The target is a NUDIX hydrolase from a Dehalococcoidia bacterium: MRHGSWSSENSRHMDYLYGMRDRATAVVWRDGLLLLVRDRGFRQFSLPGGGLREGETAEEAVARELEEETGLSTVSVSPLPQCETSDIYNTYLVFEVQTAGTLHIDPGELSAARWWDGREAVPLFGYVARVLARLHWPK

The starting design is a minibinder of 78 residues: MSRLEELRELLRTQPEGVDIREVLEIVAGMDEAEASRRGARKLETLRDRLFSQMSVDEVAESIDPEEFREALKEIAGI

Predicted starting complex, target first:
């Protein structure tokens, strides 16, 4: 078995190409279901969100990204610091976002969006699994 | 040659599928201003998903090849 050289070396190379950035990341609940999105070009589901613009707070960024991707209006934004996680490119700043309105994805951005029960098997980006491990599902 | 021109050349010379490592290097060095106006947002999202992976193998597993190619074309303005 080849010890870790591929994974570790590749991670270091990617990290070298980009510095860490903050990614505002949304946990959106509706009727006990979690909102997942899938970007065009990818097989795995992610949480809504994106990078901060210049002068933007993470709270502002998460609301903007959510509306742009899904059409949902933001009612409130609350930090979930226990869910914060990092990889070689992002620090994921996680927020619970209360929303209103009807889900309307932008097909130029997303290939899918779904309300997920946490039980159905779906492919997830690795950071999502780390967030879920620290997330308490509403009762 | 600009990163944009490199991406266009890669897409032209690799019609059956793209070399992931080459794509990562081109995209990593690309300025959002180099991408088309429509493609700049795509580039941001694409880099977010690509560079958050731990390895080239993970990147390969995460992409939908046909849709991935279309996203690259949009970034390249073709």
């Amino acid at each position: 078995m080849r010890h870790g050289s591929w994974s570790s070396e590749n991670s270091r190379h990617m990290d070298y190409l980009y510095g860490m950035r903050d990614r505002a990341t949304a946990v959106v609940w509706r009727d006990g279901l979690l909102l997942l999105v899938r970007d065009r070009g990818f097989r795995q589901f992610s949480l809504p969100g994106g990078g901060l613009r210049e002068g933007e707070t993470a709270e502002e960024a998460v609301a903007r990204e959510l509306e742009e991707e899904t059409g949902l209006s933001t009612v409130s934004v609350s930090p979930l610091p226990q869910c914060e996680t990092s990889d070689i490119y992002n620090t994921y700043l996680v927020f619970e976002v209360q929303t209103a309105g009807t889900l309307h994805i932008d097909p130029g951005e997303l290939s899918a969006a779904r309300w997920w029960d946490g039980r159905e098997a779906v492919p997830l980006f690795g950071y999502v699994a780390r967030v879920l491990a620290r997330l308490h599902w509403p009762k | 040659m600009s990163r944009l021109e490199e991406l266009r050349e890669l897409l032209r010379t690799q019609p059956e599928g793209v070399d992931i490592r080459e794509v990562l290097e081109i995209v990593a060095g690309m300025d959002e201003a180099e991408a088309s106006r429509r493609g700049a947002r795509k580039l941001e999202t694409l880099r977010d998903r690509l560079f958050s992976q731990m390895s080239v193998d993970e990147v390969a597993e995460s992409i939908d090849p046909e849709e991935f190619r279309e996203a690259l074309k949009e970034i390249a303005g073709i």

The site combines an acidic patch (target E65, E68, E69 and E109), a basic pair (R21 and R23), the aromatic rings of Y89 and F125, and a loop running through R40, G41, F42 and R43. The binder's third helix makes most of the contacts, while its residues 62 to 74 run alongside that target loop. Every structure and binding effect described here comes from computation rather than experiment. Each trial mutates the working design, meaning the best one so far, and is judged against it.

Trial 1 changes D to Q at position 48, in the third helix. The aspartate forms salt bridges with target R21 and R23 and a hydrogen bond with N90. The variant is predicted to bind worse, and D48 stays. The mutant cannot be placed reliably on the target, but a likely cause is that glutamine, though still polar, offers the two arginines no negative charge.

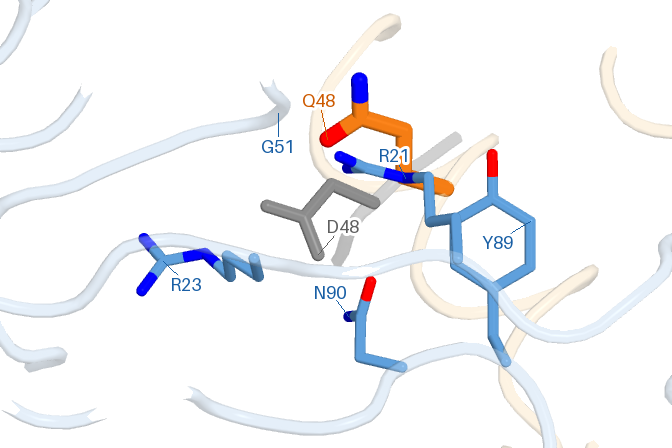
D to Q at position 48, overlaid on the earlier pose, with the old side chain gray, the new one orange and target residues including R21, R23 and N90 blue. The close-ups each come from a single predicted structure, whose polar contacts are dashed; only those that persist from model to model count as bonds in the text.

Trial 2 pairs L to F at position 46, in the third helix, with A to V at position 71, in the fifth. The leucine only grazes target F42, and the alanine has no stable contact. Predicted binding is far better, and both mutations enter the working design. Binder F46 now rests against target F42, and V71 against target R40. Elsewhere, binder R47 reaches target Y89, while R49 loses its salt bridge to target D39. A snugger fit around the target loop probably helps, though this trial alone cannot divide the credit.

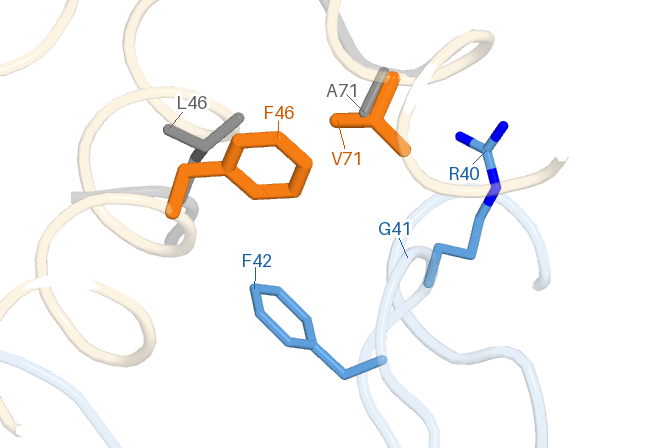
L to F at position 46 and A to V at position 71, with target R40, G41 and F42.

Trial 3 combines I to V at position 63, in a loop, with E to W at position 67, in the fifth helix. The isoleucine lies against target F42 and has a backbone hydrogen bond to R43; the glutamate hydrogen-bonds to the backbone of target G41. The pair is predicted to bind far worse and is dropped. No dependable bound arrangement emerges. Valine may cover the target ring less well, tryptophan may crowd the target loop, or both.

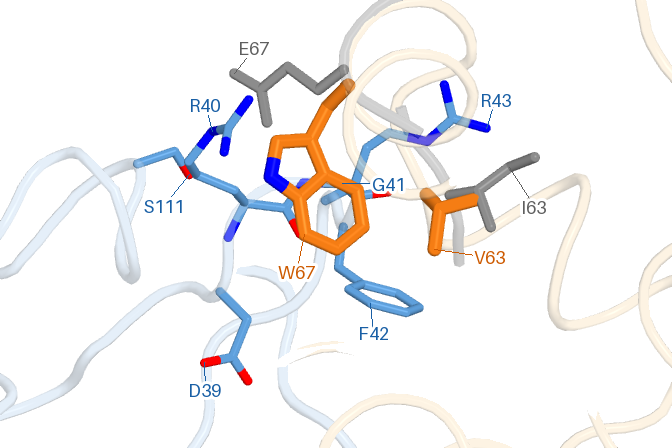
I to V at position 63 and E to W at position 67, overlaid on the earlier pose near target G41, F42 and R43.

In trial 4, the mutations are E to Q at position 6 and E to Q at position 74. Binder E6, in the first helix, has no lasting target contact, whereas E74, in the fifth, forms a salt bridge with target R40. Modelled binding is far worse, so both glutamates remain. Q6 still finds no partner, and Q74 merely brushes target G108. The lost charge pair is the natural suspect, even though binder E67 takes up a bridge to R40, but the two mutations are not separated.

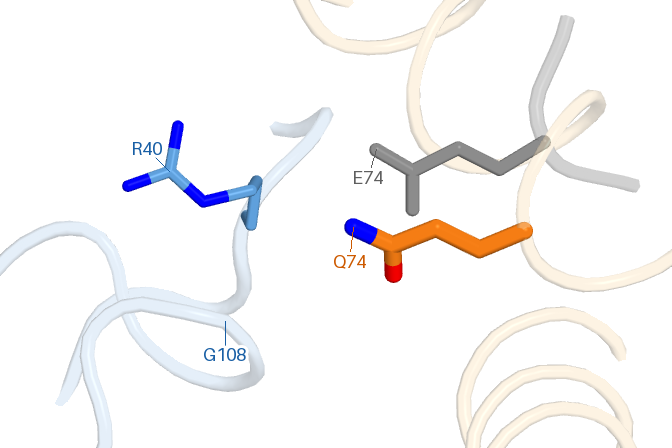
E to Q at position 74, with target R40 and G108.

Trial 5 changes S to G at position 52, in the loop after the third helix, where serine lightly contacts target D87, Y89, N90 and Y92. This variant is predicted to bind better and becomes the working design. Glycine makes similarly faint contacts, with target D87, I88 and Y89, so these do not explain the gain. Its greater backbone freedom may ease the turn out of the helix.

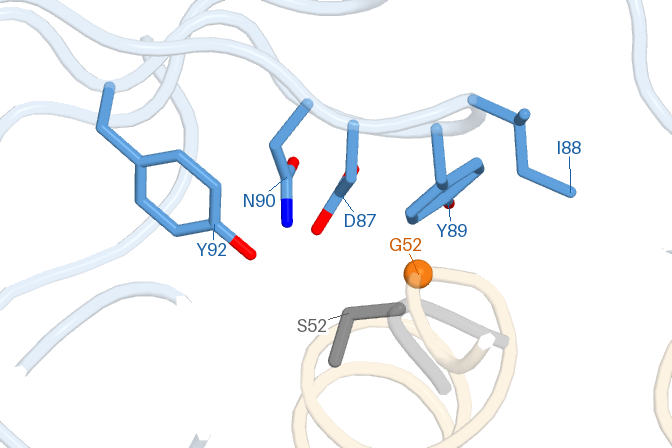
S to G at position 52, with target D87, I88, Y89, N90 and Y92.

Trial 6 tests K to F at position 42, in the third helix. The lysine sits near the like charge of target R40, hydrogen-bonds to the backbone of G108 and forms a salt bridge with E109. The prediction is far worse binding, and K42 is retained. The new ring only skims target R40, and the binder shifts on the site. Relieving a possible repulsion seems a poor trade for polar interactions that phenylalanine cannot make.

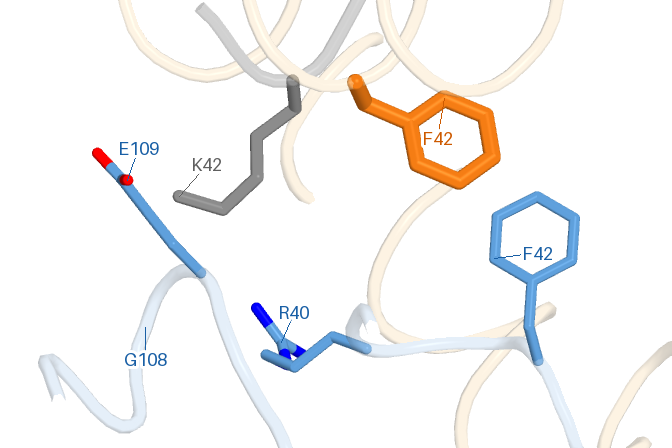
K to F at binder position 42, with target R40, G108 and E109.

Trial 7 makes G to A at position 29, in the second helix, and P to L at position 65, at the start of the fifth. The glycine has no regular target partner, and the proline just reaches target R43. Together they are predicted to bind far worse, and neither is kept. Neither new side chain engages the target, while binder S62 loses its packing against target Q44, and E67 against G41. Proline may help shape this stretch of backbone, though an effect of the alanine on the fold is also possible.

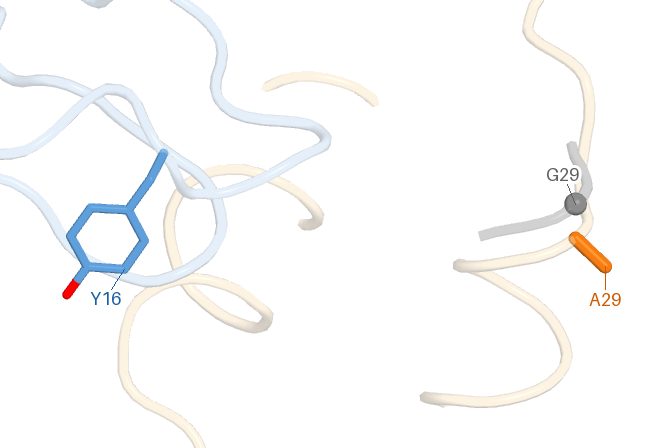
G to A at position 29, with target Y16.

Trial 8 joins S to Y at position 55, in a loop, with F to N at position 68, in the fifth helix. The serine grazes target W6, and the phenylalanine lies against target G41. Computed binding is far worse, and the working design stands. Y55 makes only slight contact with target N10, as does N68 with G41. Binder F46 and S62 also lose their packing against target F42 and Q44, respectively. Removing a large hydrophobic residue may loosen this whole surface, but the tyrosine could share the blame.

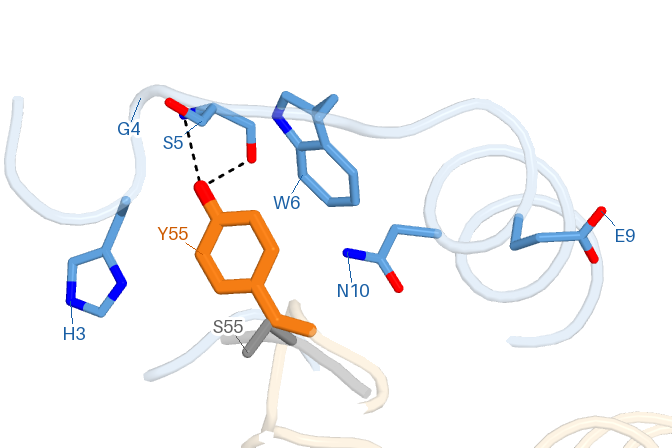
S to Y at position 55, with target residues including W6, E9 and N10.

Trial 9 introduces R to Y at position 49 and F to Y at position 68. Binder R49, in the third helix, is near the positive target R23, but also lies against F42 and F125 and hydrogen-bonds to S46. Binder F68 again starts against target G41. The variant is predicted to bind far worse and is discarded. Its placement is too uncertain to read contacts from. A rigid ring may fail to reproduce arginine's flexible reach, and the added hydroxyl at position 68 may also fit poorly.

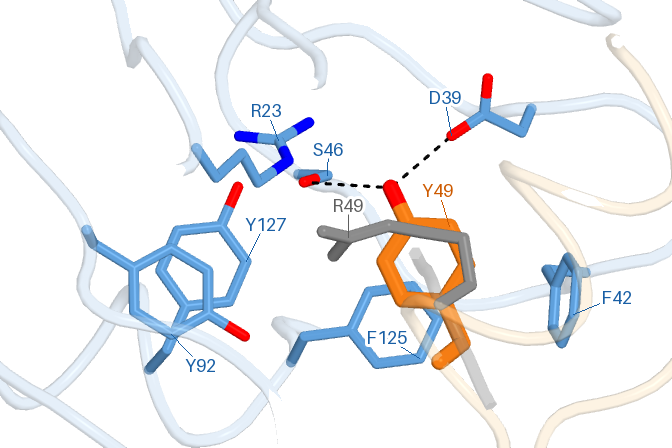
R to Y at position 49, with target residues including R23, F42, S46 and F125.

Trial 10 changes two binder arginines: R to K at position 21, in the second helix, and R to E at position 47, in the third. The former has no consistent target contact, and the latter leans on target Y89. Binding is expected to be worse, so both arginines stay. E47 keeps the contact with Y89 and adds a salt bridge to target R2, while binder E67 loses its packing against target G41. A new salt bridge evidently does not guarantee a gain, and either mutation could account for the decline.

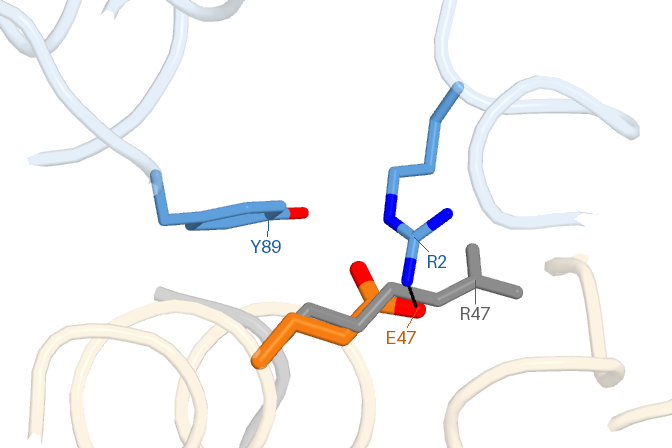
R to E at position 47, with target R2 and Y89.

Trial 11 makes F to L at position 46, restoring the starting residue where phenylalanine now meets target F42. Predicted binding is about the same, and the working design keeps F46. In this setting leucine also sits against the target ring, so either hydrophobic side chain appears adequate. This suggests that V71 supplied much of the gain in trial 2, and shows how reversing one mutation helps untangle a pair.

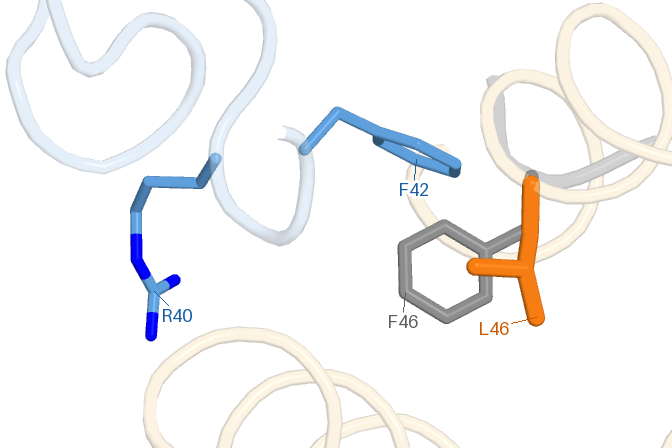
F to L at position 46, with target R40 and F42.

Trial 12 couples F to I at position 51, at the end of the third helix, with M to R at position 54, in the following loop. The phenylalanine rests on target Y89, and the methionine brushes target W6. The result is far worse predicted binding, and both mutations are set aside. With no trustworthy model of the complex, the cause is unclear. Branched isoleucine may be a poor substitute for ring-to-ring contact, or the added positive charge may be unwelcome.

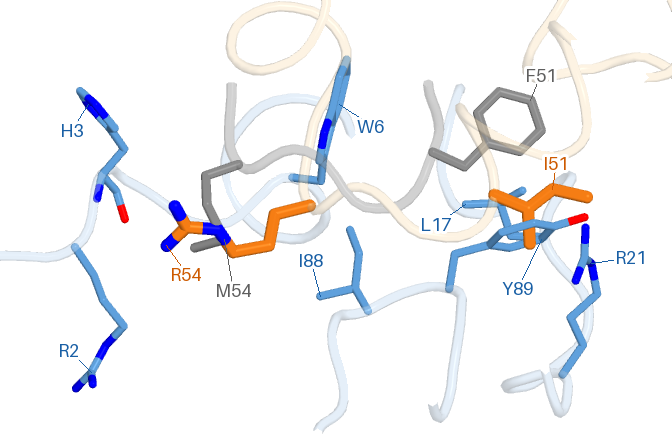
F to I at position 51 and M to R at position 54, overlaid on the earlier pose near target W6, I88 and Y89.

Trial 13 changes R to N at position 41, in the third helix. Although close to target R53 and R64, this arginine forms salt bridges with E65, E68, E69 and E109. The mutant is predicted to bind far worse, so R41 remains. Asparagine retains only a glancing contact with target E109. Being short and neutral, it probably can neither reach across the acidic patch nor balance its charge.

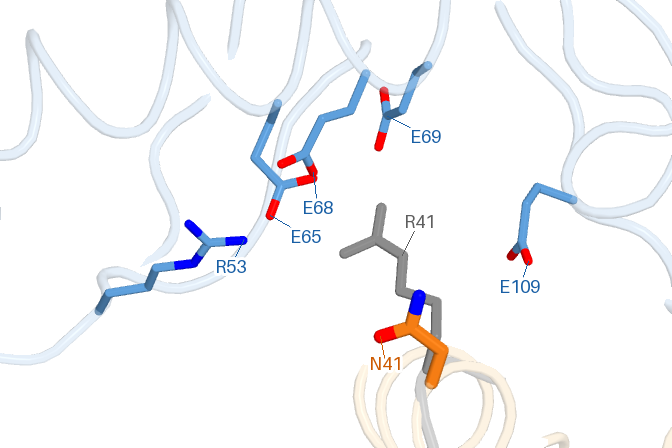
R to N at position 41, with target R53, E65, E68, E69 and E109.

Trial 14 tests A to L at position 35, a loop residue with no sustained target contact. The design is predicted to bind better, and L35 is carried forward. Leucine does not engage the target either, so the contacts offer no explanation. It might steady the binder's own structure ahead of the third helix.

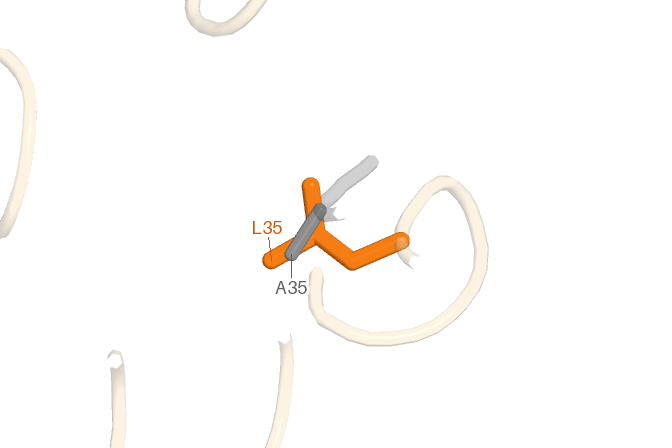
A to L at position 35, with no target residue near enough to draw.

Trial 15 brings together E to W at position 44, in the third helix, and I to N at position 63. The glutamate now forms a salt bridge with target R21, and the isoleucine still meets target F42 and R43. Modelled binding is far worse, and neither mutation is adopted. The variant has no well-defined position on the target. Tryptophan replaces a complementary charge with bulk, and asparagine removes hydrophobic surface, so either could be responsible.

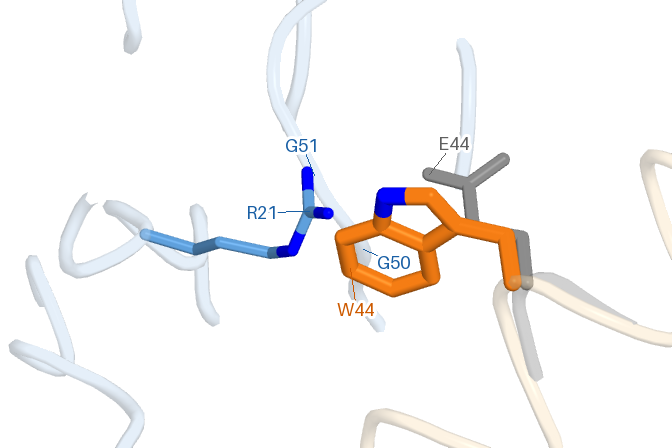
E to W at position 44, with target R21, G50 and G51.

Trial 16 makes V to L at position 27, in the second helix, and M to P at loop position 54. The valine has no stable target partner, and the methionine now grazes target S7. The pair is predicted to bind better and joins the working design. Neither new residue holds a target contact. Elsewhere, binder D48 gains a backbone hydrogen bond to target N90 and D64 settles against target F42, while binder L24 leaves target W6. The benefit may be indirect, through a small adjustment in how the binder sits.

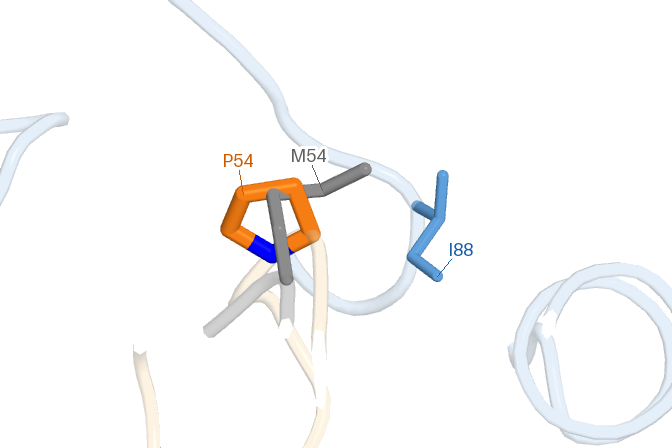
M to P at position 54, with target I88.

Trial 17 changes P to S at position 54, where proline makes no persistent target contact. Predicted binding is essentially unchanged, and P54 stays. Serine also lacks a partner, although binder L24 regains its contact with target W6. Proline's rigidity therefore seems unnecessary, and the preceding gain could come from L27, from removing the methionine, or from both.

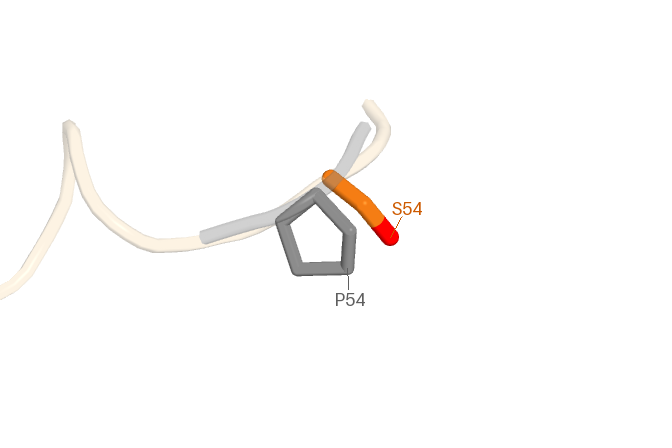
P to S at position 54, with no target residue near enough to draw.

The best design overall is the one from trial 16: MSRLEELRELLRTQPEGVDIREVLEILAGMDEAELSRRGARKLETFRDRLFGQPSVDEVAESIDPEEFREVLKEIAGI

It carries L27, L35, F46, G52, P54 and V71. Its interface is modelled with confidence, and it is predicted to bind far better than the starting design.

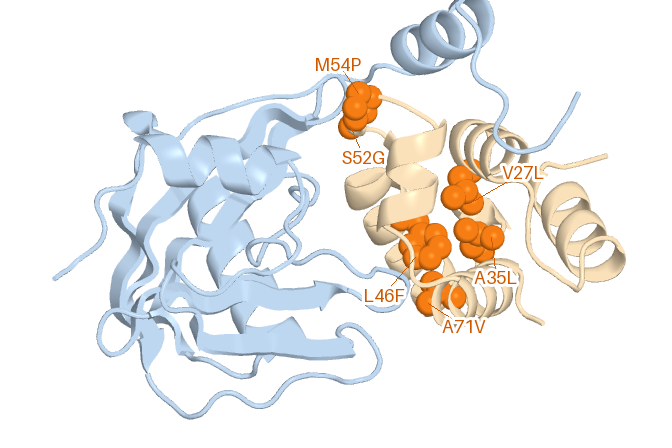
The whole final complex, with the target pale blue, the binder pale orange and side chains that differ from the start as orange spheres.

Against this target, the predictions favor a binder helix whose charges match the site. That means a long positive side chain at position 41 for the acidic patch, lysine at 42 for target G108 and E109, and an acid at 48 for target R21 and R23. Single mutations support each of these. Paired mutations give less direct support for keeping binder E44 opposite target R21, E74 opposite R40, R49 against F42 and F125, and F51 against Y89.

Around the target loop from R40 to R43, the predictions favor close hydrophobic packing: leucine or phenylalanine at binder position 46, valine at 71, and probably the existing I63 and F68, with P65 and E67 left in place. Glycine at 52 and leucine at 35 also help in the models, without any substantial new contact. Avoid neutralizing the matched charges or swapping those residues for bulky rings, even where a nearby like charge makes the change tempting.